Biochemist: This site on the DUF1330 domain-containing protein from Pelistega ratti poses a mixed chemical problem. Greasy helical side chains lie beside a glutamate, a lysine and several arginines, so a binder has to cover hydrocarbon without stranding charges. Our binder is a nanobody, with each chain numbered sequentially rather than by an antibody scheme.

The target sequence: MAAYIVMHIEVSNPAQYEQYKVLSSLAMKAHDAKILVRGGEEIVLEGESLKRTVIMEFPSVKAAQSFYHSSQYRRARNVREGAAKVDMCIIQGI

The starting nanobody: QVQLVESGGGLVQAGGTLKLSCAASGSRVNILLMAWYRQAPGKQRELVASILDDGDIDYADSVKGRFTISKDNAENTLYLRMNSLKPEDTAVYYCKALAFERDDLVNYWGQGTQVTVSS

In silico complex, binder last:
């Protein structure tokens, strides 16, 4: 059963966020993440904008957890600090 | 090593169009992102637009709909087409490459090209 990482990001420092984008892309490749959504255009139907949305697909919840806690992604998370406000979770798919 | 050389800057009237080029040369580095930055007098350098090696593009809010970033992989050249130019777009425009070398991120910068938009 596939699992998904869903992120909503409010970027405050675009230049610093560039480094995160590059490092996170490398971490995604190392962990066979499939990018389904990366900052795509948002059409708000109800409520407020979710800002920037990223959705990644993994083979399992365990694989998503391994990605999040990996040294590669931890490095990406470190460079992101102060550049964005992030809400992020793993969701089990059907 | 990567060397970046910008061209295409100049003086243009408000509402005009310019196309900037950045020729990238050098080898054996893994360039993962290229970008245009600009710096107006008395201001900090700011990101204008970026393109990842997978084609993912971002723009600063101030230029969305007016500027287009693109890359010609055959010529190894980054472009910025700037339409509907405003005096506020006056700045030195810099090309940047972000490469992954020896387990680290390395920035490469061009020397910049001046864009001046008159009212």
């Amino acid at each position: 059963m596939a699992a998904y990482i869903v992120m909503h990001i409010e970027v405050s420092n675009p230049a610093q966020y560039e480094q995160y984008k590059v490092l996170s892309s490398l971490a995604m490749k190392a962990h066979d993440a499939k990018i389904l959504v990366r900052g795509g255009e948002e059409i708000v139907l109800e409520g407020e904008s979710l800002k920037r949305t990223v959705i990644m697909e993994f083979p399992s919840v365990k694989a998503a957890q391994s990605f999040y806690h990996s040294s590669q992604y931890r490095r990406a998370r470190n460079v992101r600090e102060g550049a964005a406000k992030v809400d992020m979770c793993i969701i089990q798919g059907i | 090593q990567v060397q970046l050389v910008e061209s295409g800057g100049g003086l243009v009237q408000a509402g005009g169009t310019l196309k900037l080029s950045c020729a990238a040369s050098g080898s054996r580095v893994n360039i993962l992102l290229m970008a245009w930055y600009r710096q107006a007098p008395g201001k900090q350098r700011e990101l204008v637009a970026s393109i990842l090696d997978d084609g993912d593009i971002d723009y600063a809010d101030s230029v969305k709909g007016r500027f287009t970033i693109s890359k010609d992989n055959a010529e190894n050249t980054l472009y910025l087409r700037m339409n509907s130019l405003k005096p506020e777009d006056t700045a030195v425009y810099y090309c940047k490459a972000l490469a992954f070398e020896r387990d680290d991120l390395v920035n490469y910068w061009g020397q910049g090209t001046q864009v001046t938009v008159s009212s």

Structural biologist: Every structure and outcome here is predicted by a model, and real binding may differ. Each trial is compared with the parent sequence, the best design up to that point.

Biochemist: In the binder's CDR2, Leu52 rests against target Lys21, and Asp54 pairs with target Arg38. Say we engineer in L52N/D54T. Gain, loss, or no real change?

Structural biologist: A large predicted loss, with no reliable pose. Giving up a nonpolar contact and a charge together may be too costly.

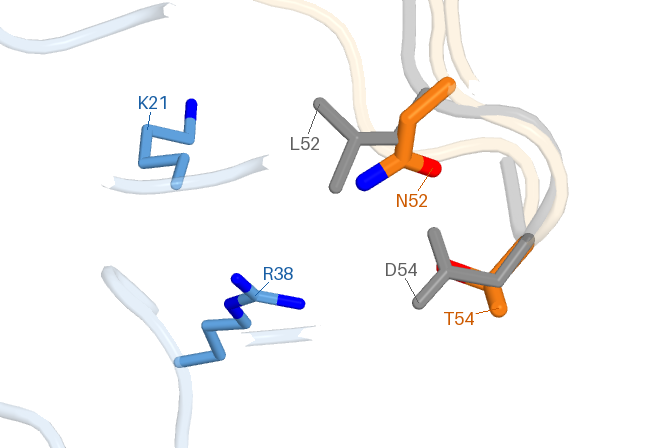
L52N/D54T near target Lys21 and Arg38, with old side chains gray, new ones orange and target residues blue. Dashes in these pictures mark polar contacts in a single prediction; only those that persist from model to model count as bonds in the text.

Biochemist: In CDR3, Leu98 touches target Gln19 and Val22, while Phe100 covers target Leu23 and Leu26. Statement: L98F/F100L would impair recognition. True?

Structural biologist: True, and severely, in the prediction. No convincing complex forms. The swap preserves overall greasiness, so shape probably matters here.

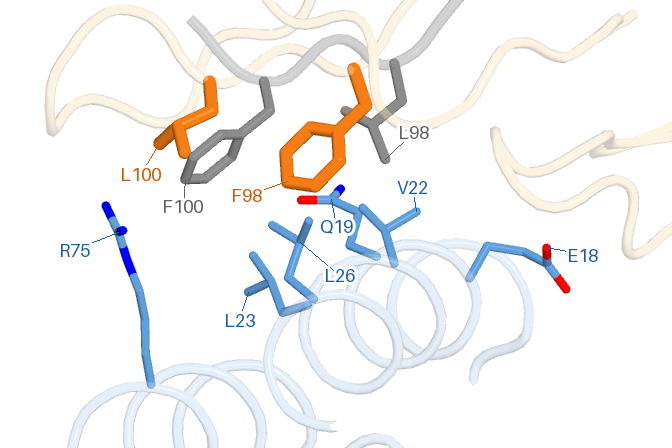
L98F/F100L with target Gln19, Val22, Leu23 and Leu26.

Biochemist: Leu33 in CDR1 lies against target Glu18 and Val22, and Asp58 in CDR2 pairs with target Lys21 and Arg52. What's L33I/D58N likely to do to binding?

Structural biologist: Likely diminish it greatly; the model cannot place the binder dependably. Either the altered branching or the missing charge could be responsible.

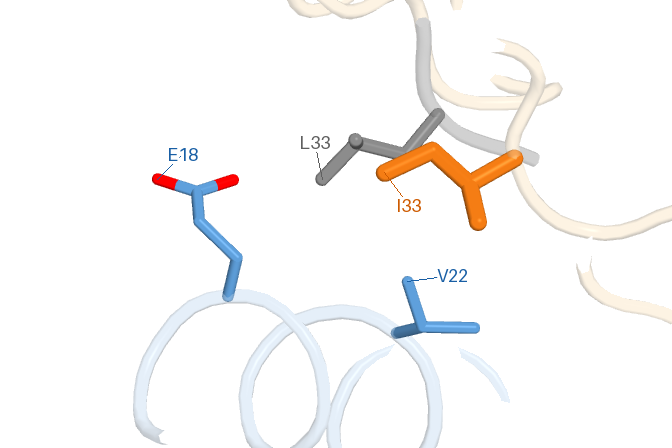
L33I with target Glu18 and Val22.

Biochemist: Leu32 in CDR1 touches target Val22 and Leu26, and Lys96 in CDR3 forms a salt bridge with target Glu18. With L32Y/K96R, gain, loss, or no real change?

Structural biologist: A predicted gain, making this the parent sequence. Tyr32 keeps leucine's contacts. Arg96 holds Glu18 and also leans on target Ala15, hydrogen-bonding to its backbone. Binder Ser50 gains hydrogen bonds to Glu18 and Lys21, though binder Asp56 loses its salt bridges to target Lys21 and Arg52. Arginine's broader hydrogen-bonding head may help, but the replacements arrive together.

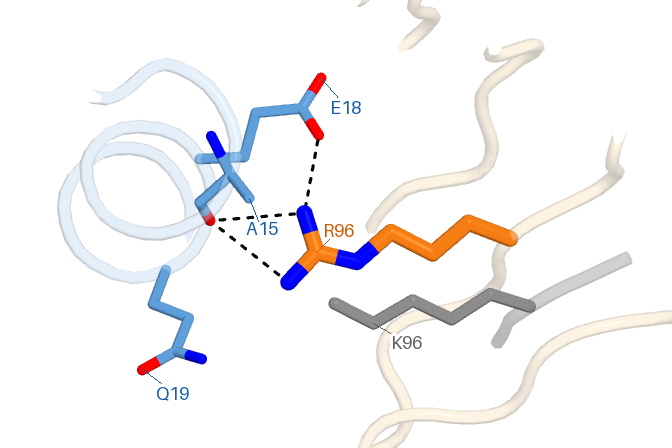
K96R with target Ala15, Glu18 and Gln19.

Biochemist: Asp56 in CDR2 still pairs with target Arg38, and Leu105 in CDR3 meets target Gln19, Val22 and Leu23. Statement: D56W/L105Y would impair recognition. True?

Structural biologist: True, recognition is predicted to suffer badly, and no trustworthy pose emerges. The large rings may crowd the interface.

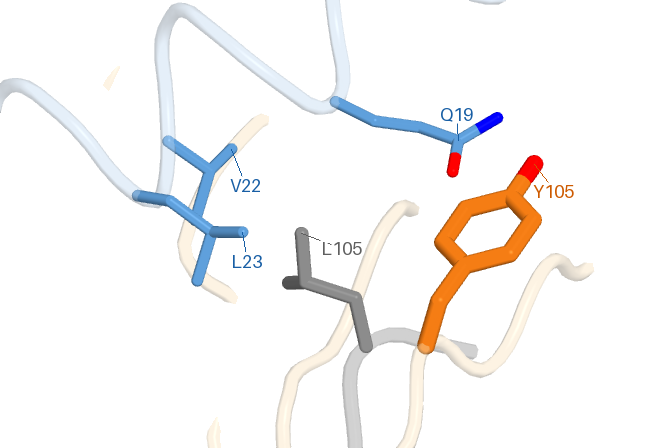
L105Y with target Gln19, Val22 and Leu23.

Biochemist: Back to binder Leu33, against target Glu18 and Val22. What's L33Y alone likely to do?

Structural biologist: Likely nothing much, so the parent sequence stays. Tyr33 keeps those contacts and hydrogen-bonds to Glu18, while binder Asp53 pairs with target Lys29. In the binder's framework, however, Tyr37 lets go of Glu18, and Leu47 leaves target Pro14. The gains and losses seem to cancel.

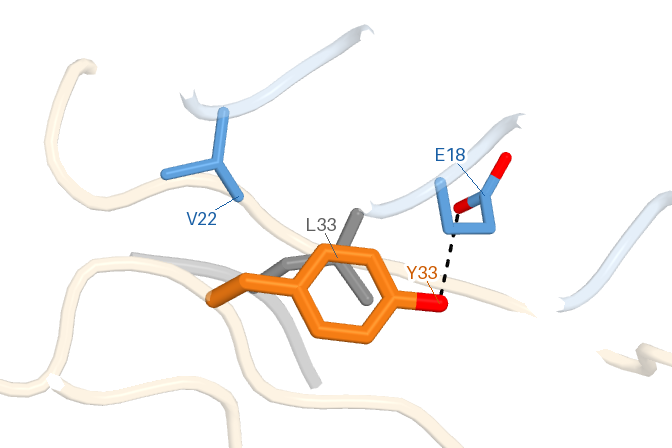
L33Y with target Glu18 and Val22.

Biochemist: Binder Tyr32 covers target Val22 and Leu26. Say we engineer in Y32R. Gain, loss, or no real change?

Structural biologist: A predicted gain, and it is carried forward. Arg32 touches only Val22, while binder Tyr37 gains a hydrogen bond to the backbone of target Ala15. Arginine's stem can supply nonpolar contact with its charge left in water, but the contacts don't fully explain the improvement.

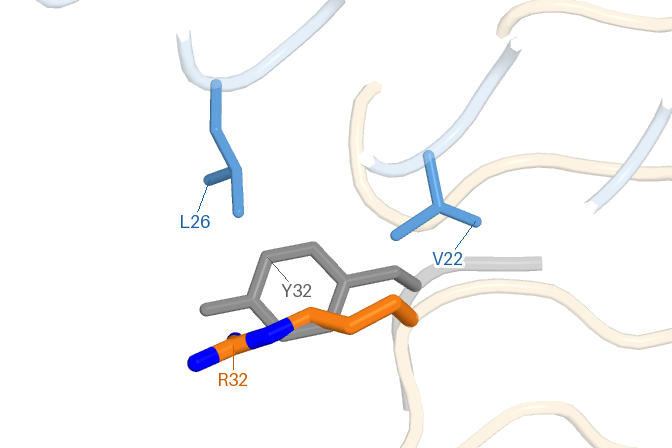
Y32R with target Val22 and Leu26.

Biochemist: Binder Leu52 rests on target Lys21, and binder Arg96 holds target Ala15 and Glu18. Statement: L52Y/R96K would impair recognition. True?

Structural biologist: True, the model expects weaker recognition. Tyr52 reaches target Val22 as well as Lys21, but binder Leu33 loses Val22. Lys96 keeps only Glu18. Binder Asp56 regains Lys21, while the Ser50 bond to Lys21 and the Tyr37 bond to Ala15 disappear. That fits a preference for Arg96, although the tyrosine could be disturbing its neighbors.

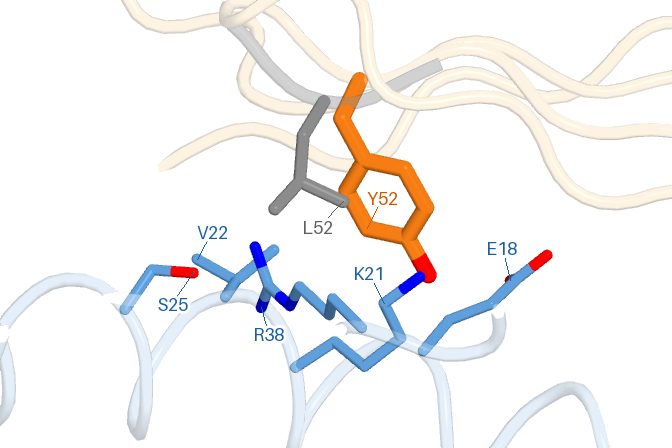
L52Y with target Glu18, Lys21 and Val22.

Biochemist: In CDR2, Ser50 hydrogen-bonds to target Glu18 and Lys21, and Asp54 pairs with target Arg38. What's S50R/D54E likely to do?

Structural biologist: Likely diminish binding sharply, with no settled pose. Glutamate preserves the charge but changes its reach, and arginine may be too big and too positive beside Lys21.

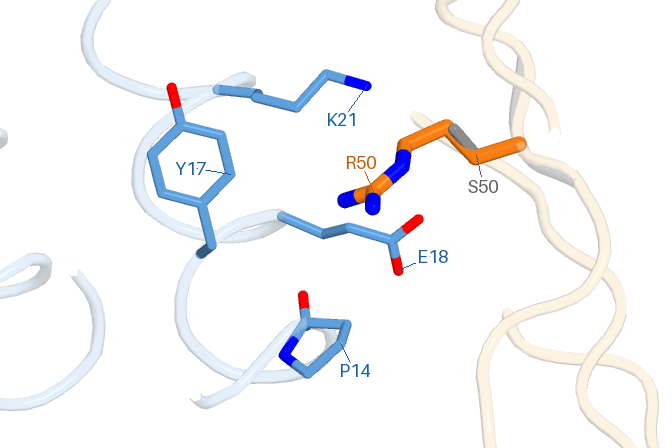
S50R laid onto the parent's pose, with target Glu18 and Lys21.

Biochemist: Take binder Leu52 by itself, against target Lys21. With L52P, gain, loss, or no real change?

Structural biologist: A large predicted loss. Pro52 makes no lasting contact, binder Tyr37 loosens from target Ala15 and Glu18, and binder Leu47 leaves target Pro14. Proline probably cannot cover the lysine's hydrocarbon stem, and it may distort CDR2.

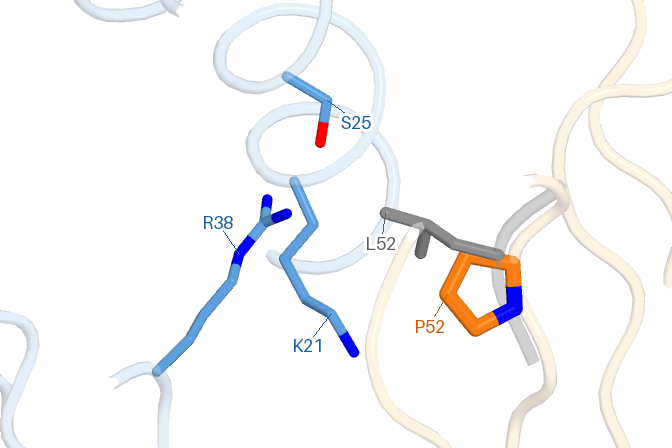
L52P with target Lys21, Ser25 and Arg38.

Biochemist: Binder Ser50 and Leu52 both meet target Lys21, and the serine also bonds to Glu18. Statement: S50R/L52M would impair recognition. True?

Structural biologist: True, heavily so in the model, which finds no credible arrangement. Arg50 is again a suspect, though it never appears alone.

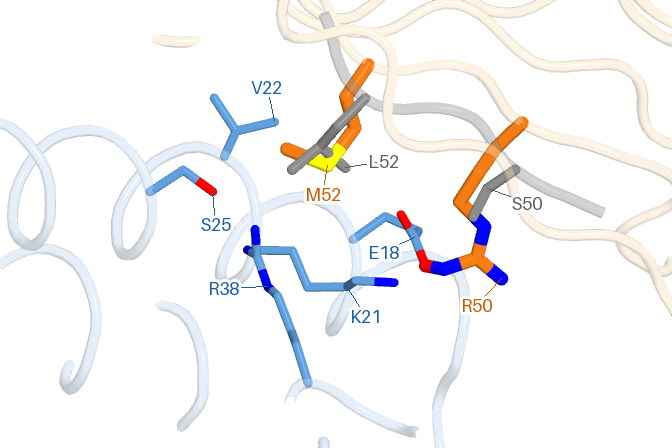
S50R/L52M with target Glu18, Lys21 and Val22.

Biochemist: Ala35 in CDR1 only grazes target Glu18. What's A35M likely to do?

Structural biologist: Likely diminish binding greatly; the placement becomes uncertain. Binder residues already surround Glu18, so methionine probably finds no room. A light contact need not mean an empty pocket.

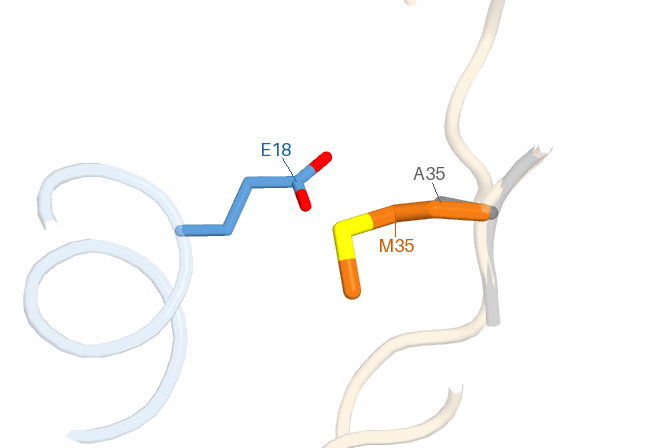
A35M laid onto the parent's pose, with target Glu18.

Biochemist: Binder Leu33 touches target Glu18 and Val22, and binder Leu52 touches Lys21. Say we engineer in L33N/L52P. Gain, loss, or no real change?

Structural biologist: A large predicted loss. Asn33 hydrogen-bonds to Glu18 but abandons Val22, and Pro52 stays disengaged. Binder Asp54 finds target Lys29, but Tyr37 loses Glu18 and its bond to Ala15, and binder Asp58 comes unfavorably close to Glu18. Proline is already damaging alone, so asparagine's share is unclear.

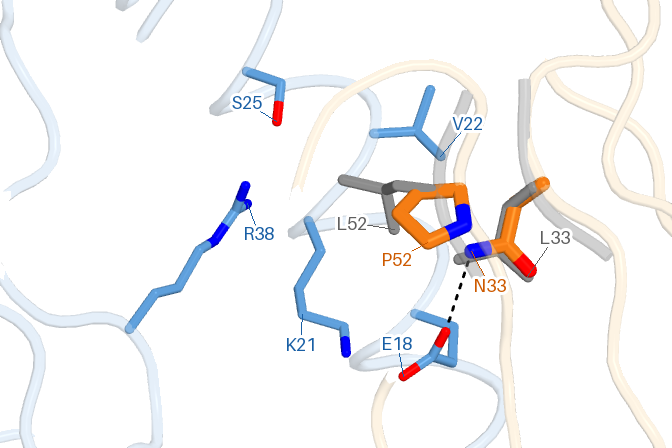
L33N/L52P with target Glu18, Lys21 and Val22.

Biochemist: In the current parent, binder Leu98 and Leu105 both touch target Gln19 and Val22, and Leu98 also meets Glu18. Statement: L98Y/L105I would impair recognition. True?

Structural biologist: True, the predicted impairment is large. Tyr98 keeps the same partners, while Ile105 trades Gln19 for target Leu23. Binder Arg32 reaches target Leu26 but nears the like charge of Lys29. Binder Arg96 loses Ala15, as does the Tyr37 hydrogen bond. The new shapes may shift the binder along the helix.

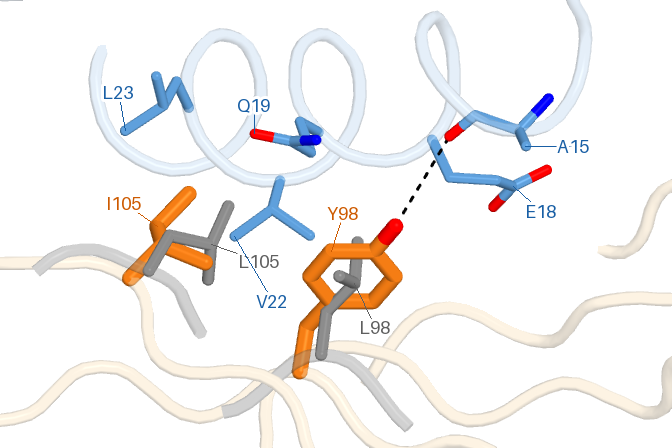
L98Y/L105I with target Glu18, Gln19, Val22 and Leu23.

Biochemist: Binder Leu33 meets target Glu18 and Val22, and binder Asp58 pairs with target Lys21 and Arg52. What's L33I/D58F likely to do?

Structural biologist: Likely diminish binding substantially. Ile33 keeps leucine's partners, but Phe58 gives up the salt bridges for contact with target Pro14. Binder Asp56 takes over Lys21 and Arg52, yet Tyr37 loses Glu18 and its bond to Ala15. I suspect the lost charge, although both trials removing Asp58 also carry L33I.

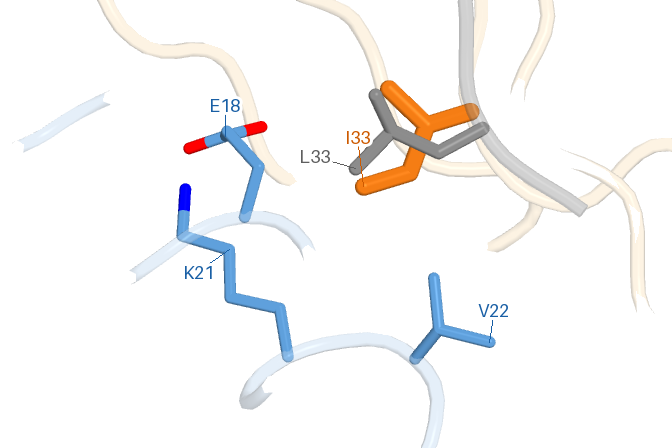
L33I with target Glu18, Lys21 and Val22.

Biochemist: Again take binder Leu98 and Leu105, over target Gln19 and Val22. With L98V/L105S, gain, loss, or no real change?

Structural biologist: A large predicted loss, without a dependable pose. Both side chains shrink and one turns polar, probably leaving the helix poorly covered.

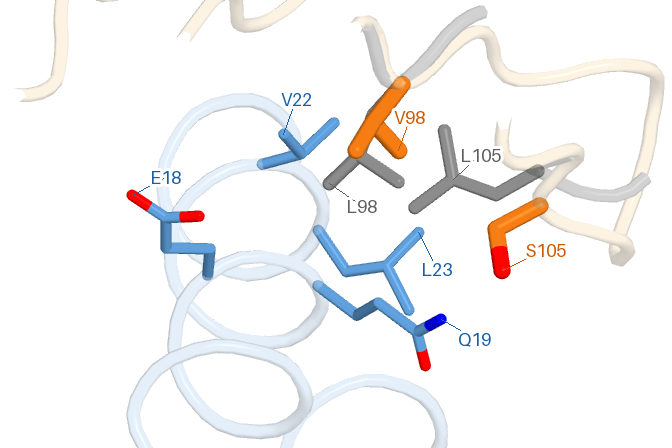
L98V/L105S laid onto the parent's pose, with target Gln19, Val22 and Leu23.

Biochemist: Binder Arg32 touches target Val22, and binder Phe100 covers target Leu23 and Leu26. Statement: R32G/F100Y would impair recognition. True?

Structural biologist: True, the model expects a decline. Gly32 hardly reaches Val22, Tyr100 keeps only Leu26, and binder Tyr37 loses its bond to target Ala15. Thinner nonpolar coverage is a plausible cause, from either replacement.

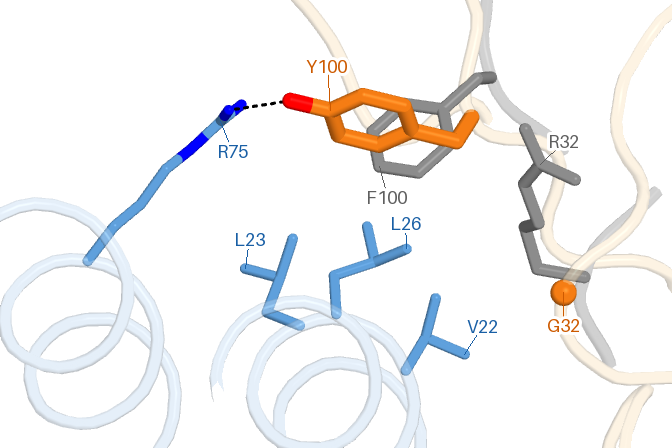
R32G/F100Y with target Val22, Leu23 and Leu26.

Biochemist: Binder Asp56 pairs with target Arg38, and binder Leu98 touches target Glu18, Gln19 and Val22. What's D56N/L98I likely to do?

Structural biologist: Likely enhance binding, and this becomes the parent sequence. Asn56 lies against Arg38 without the salt bridge, and Ile98 keeps leucine's partners. Binder Leu47 gains Glu18 and binder Asp104 pairs with target Arg75, although Tyr37 loses its Ala15 bond and some contact with Glu18. Isoleucine may fit better, and Asp54 may suffice to balance Arg38, but neither replacement is isolated.

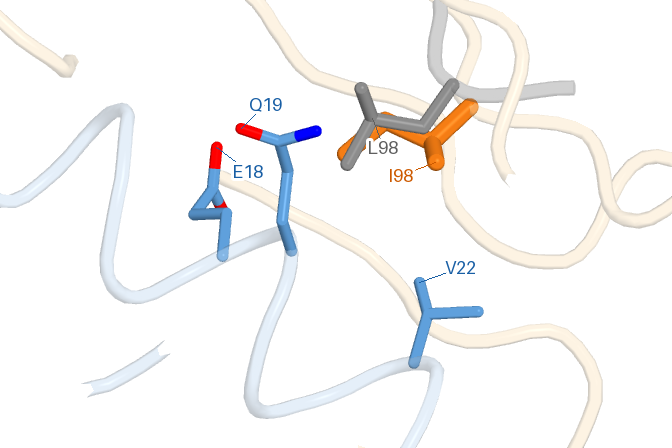
L98I with target Glu18, Gln19 and Val22.

Biochemist: Which design comes out best overall?

Structural biologist: That one, carrying L32R/D56N/K96R/L98I. It is predicted to be far better than the start, with a confidently modelled interface.

Its sequence: QVQLVESGGGLVQAGGTLKLSCAASGSRVNIRLMAWYRQAPGKQRELVASILDDGNIDYADSVKGRFTISKDNAENTLYLRMNSLKPEDTAVYYCRAIAFERDDLVNYWGQGTQVTVSS

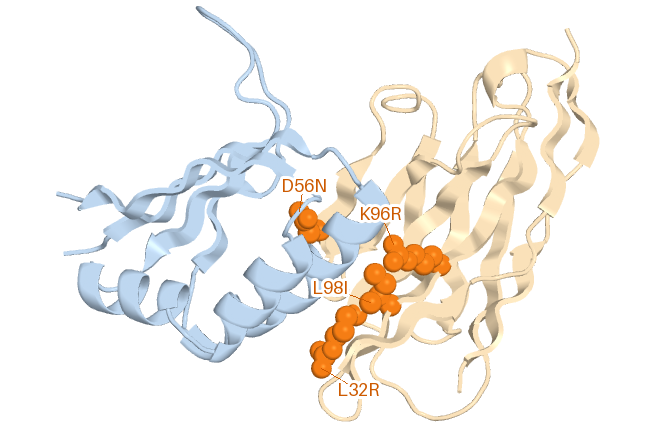
The final complex, with the target pale blue, the binder pale orange and side chains that differ from the start as orange spheres.

Biochemist: So what does this target want from a binder?

Structural biologist: The predictions favor closely fitted nonpolar cover: binder Leu33, Ile98, Phe100 and Leu105 over target Val22, Leu23 and Leu26, with binder Leu47 at Pro14 and Leu52 along Lys21. Arginine suits binder position 32, beside Val22.

They also favor polar partners for the charges. Binder Tyr37, Ser50 and Arg96 surround target Glu18, with Arg96 also reaching the Ala15 backbone. Binder Asp54 meets target Arg38, Asp58 meets target Lys21 and Arg52, and Asp103 and Asp104 meet target Arg75. Position 56 can be neutral.

The clearest things to avoid in the binder are proline at 52 and methionine's bulk at 35. Paired replacements also caution against arginine at 50, removing the charge at 58, and rings or smaller side chains at 98 and 105. In these models, a new contact can be worth little if the binder loosens its hold around Glu18 and Ala15.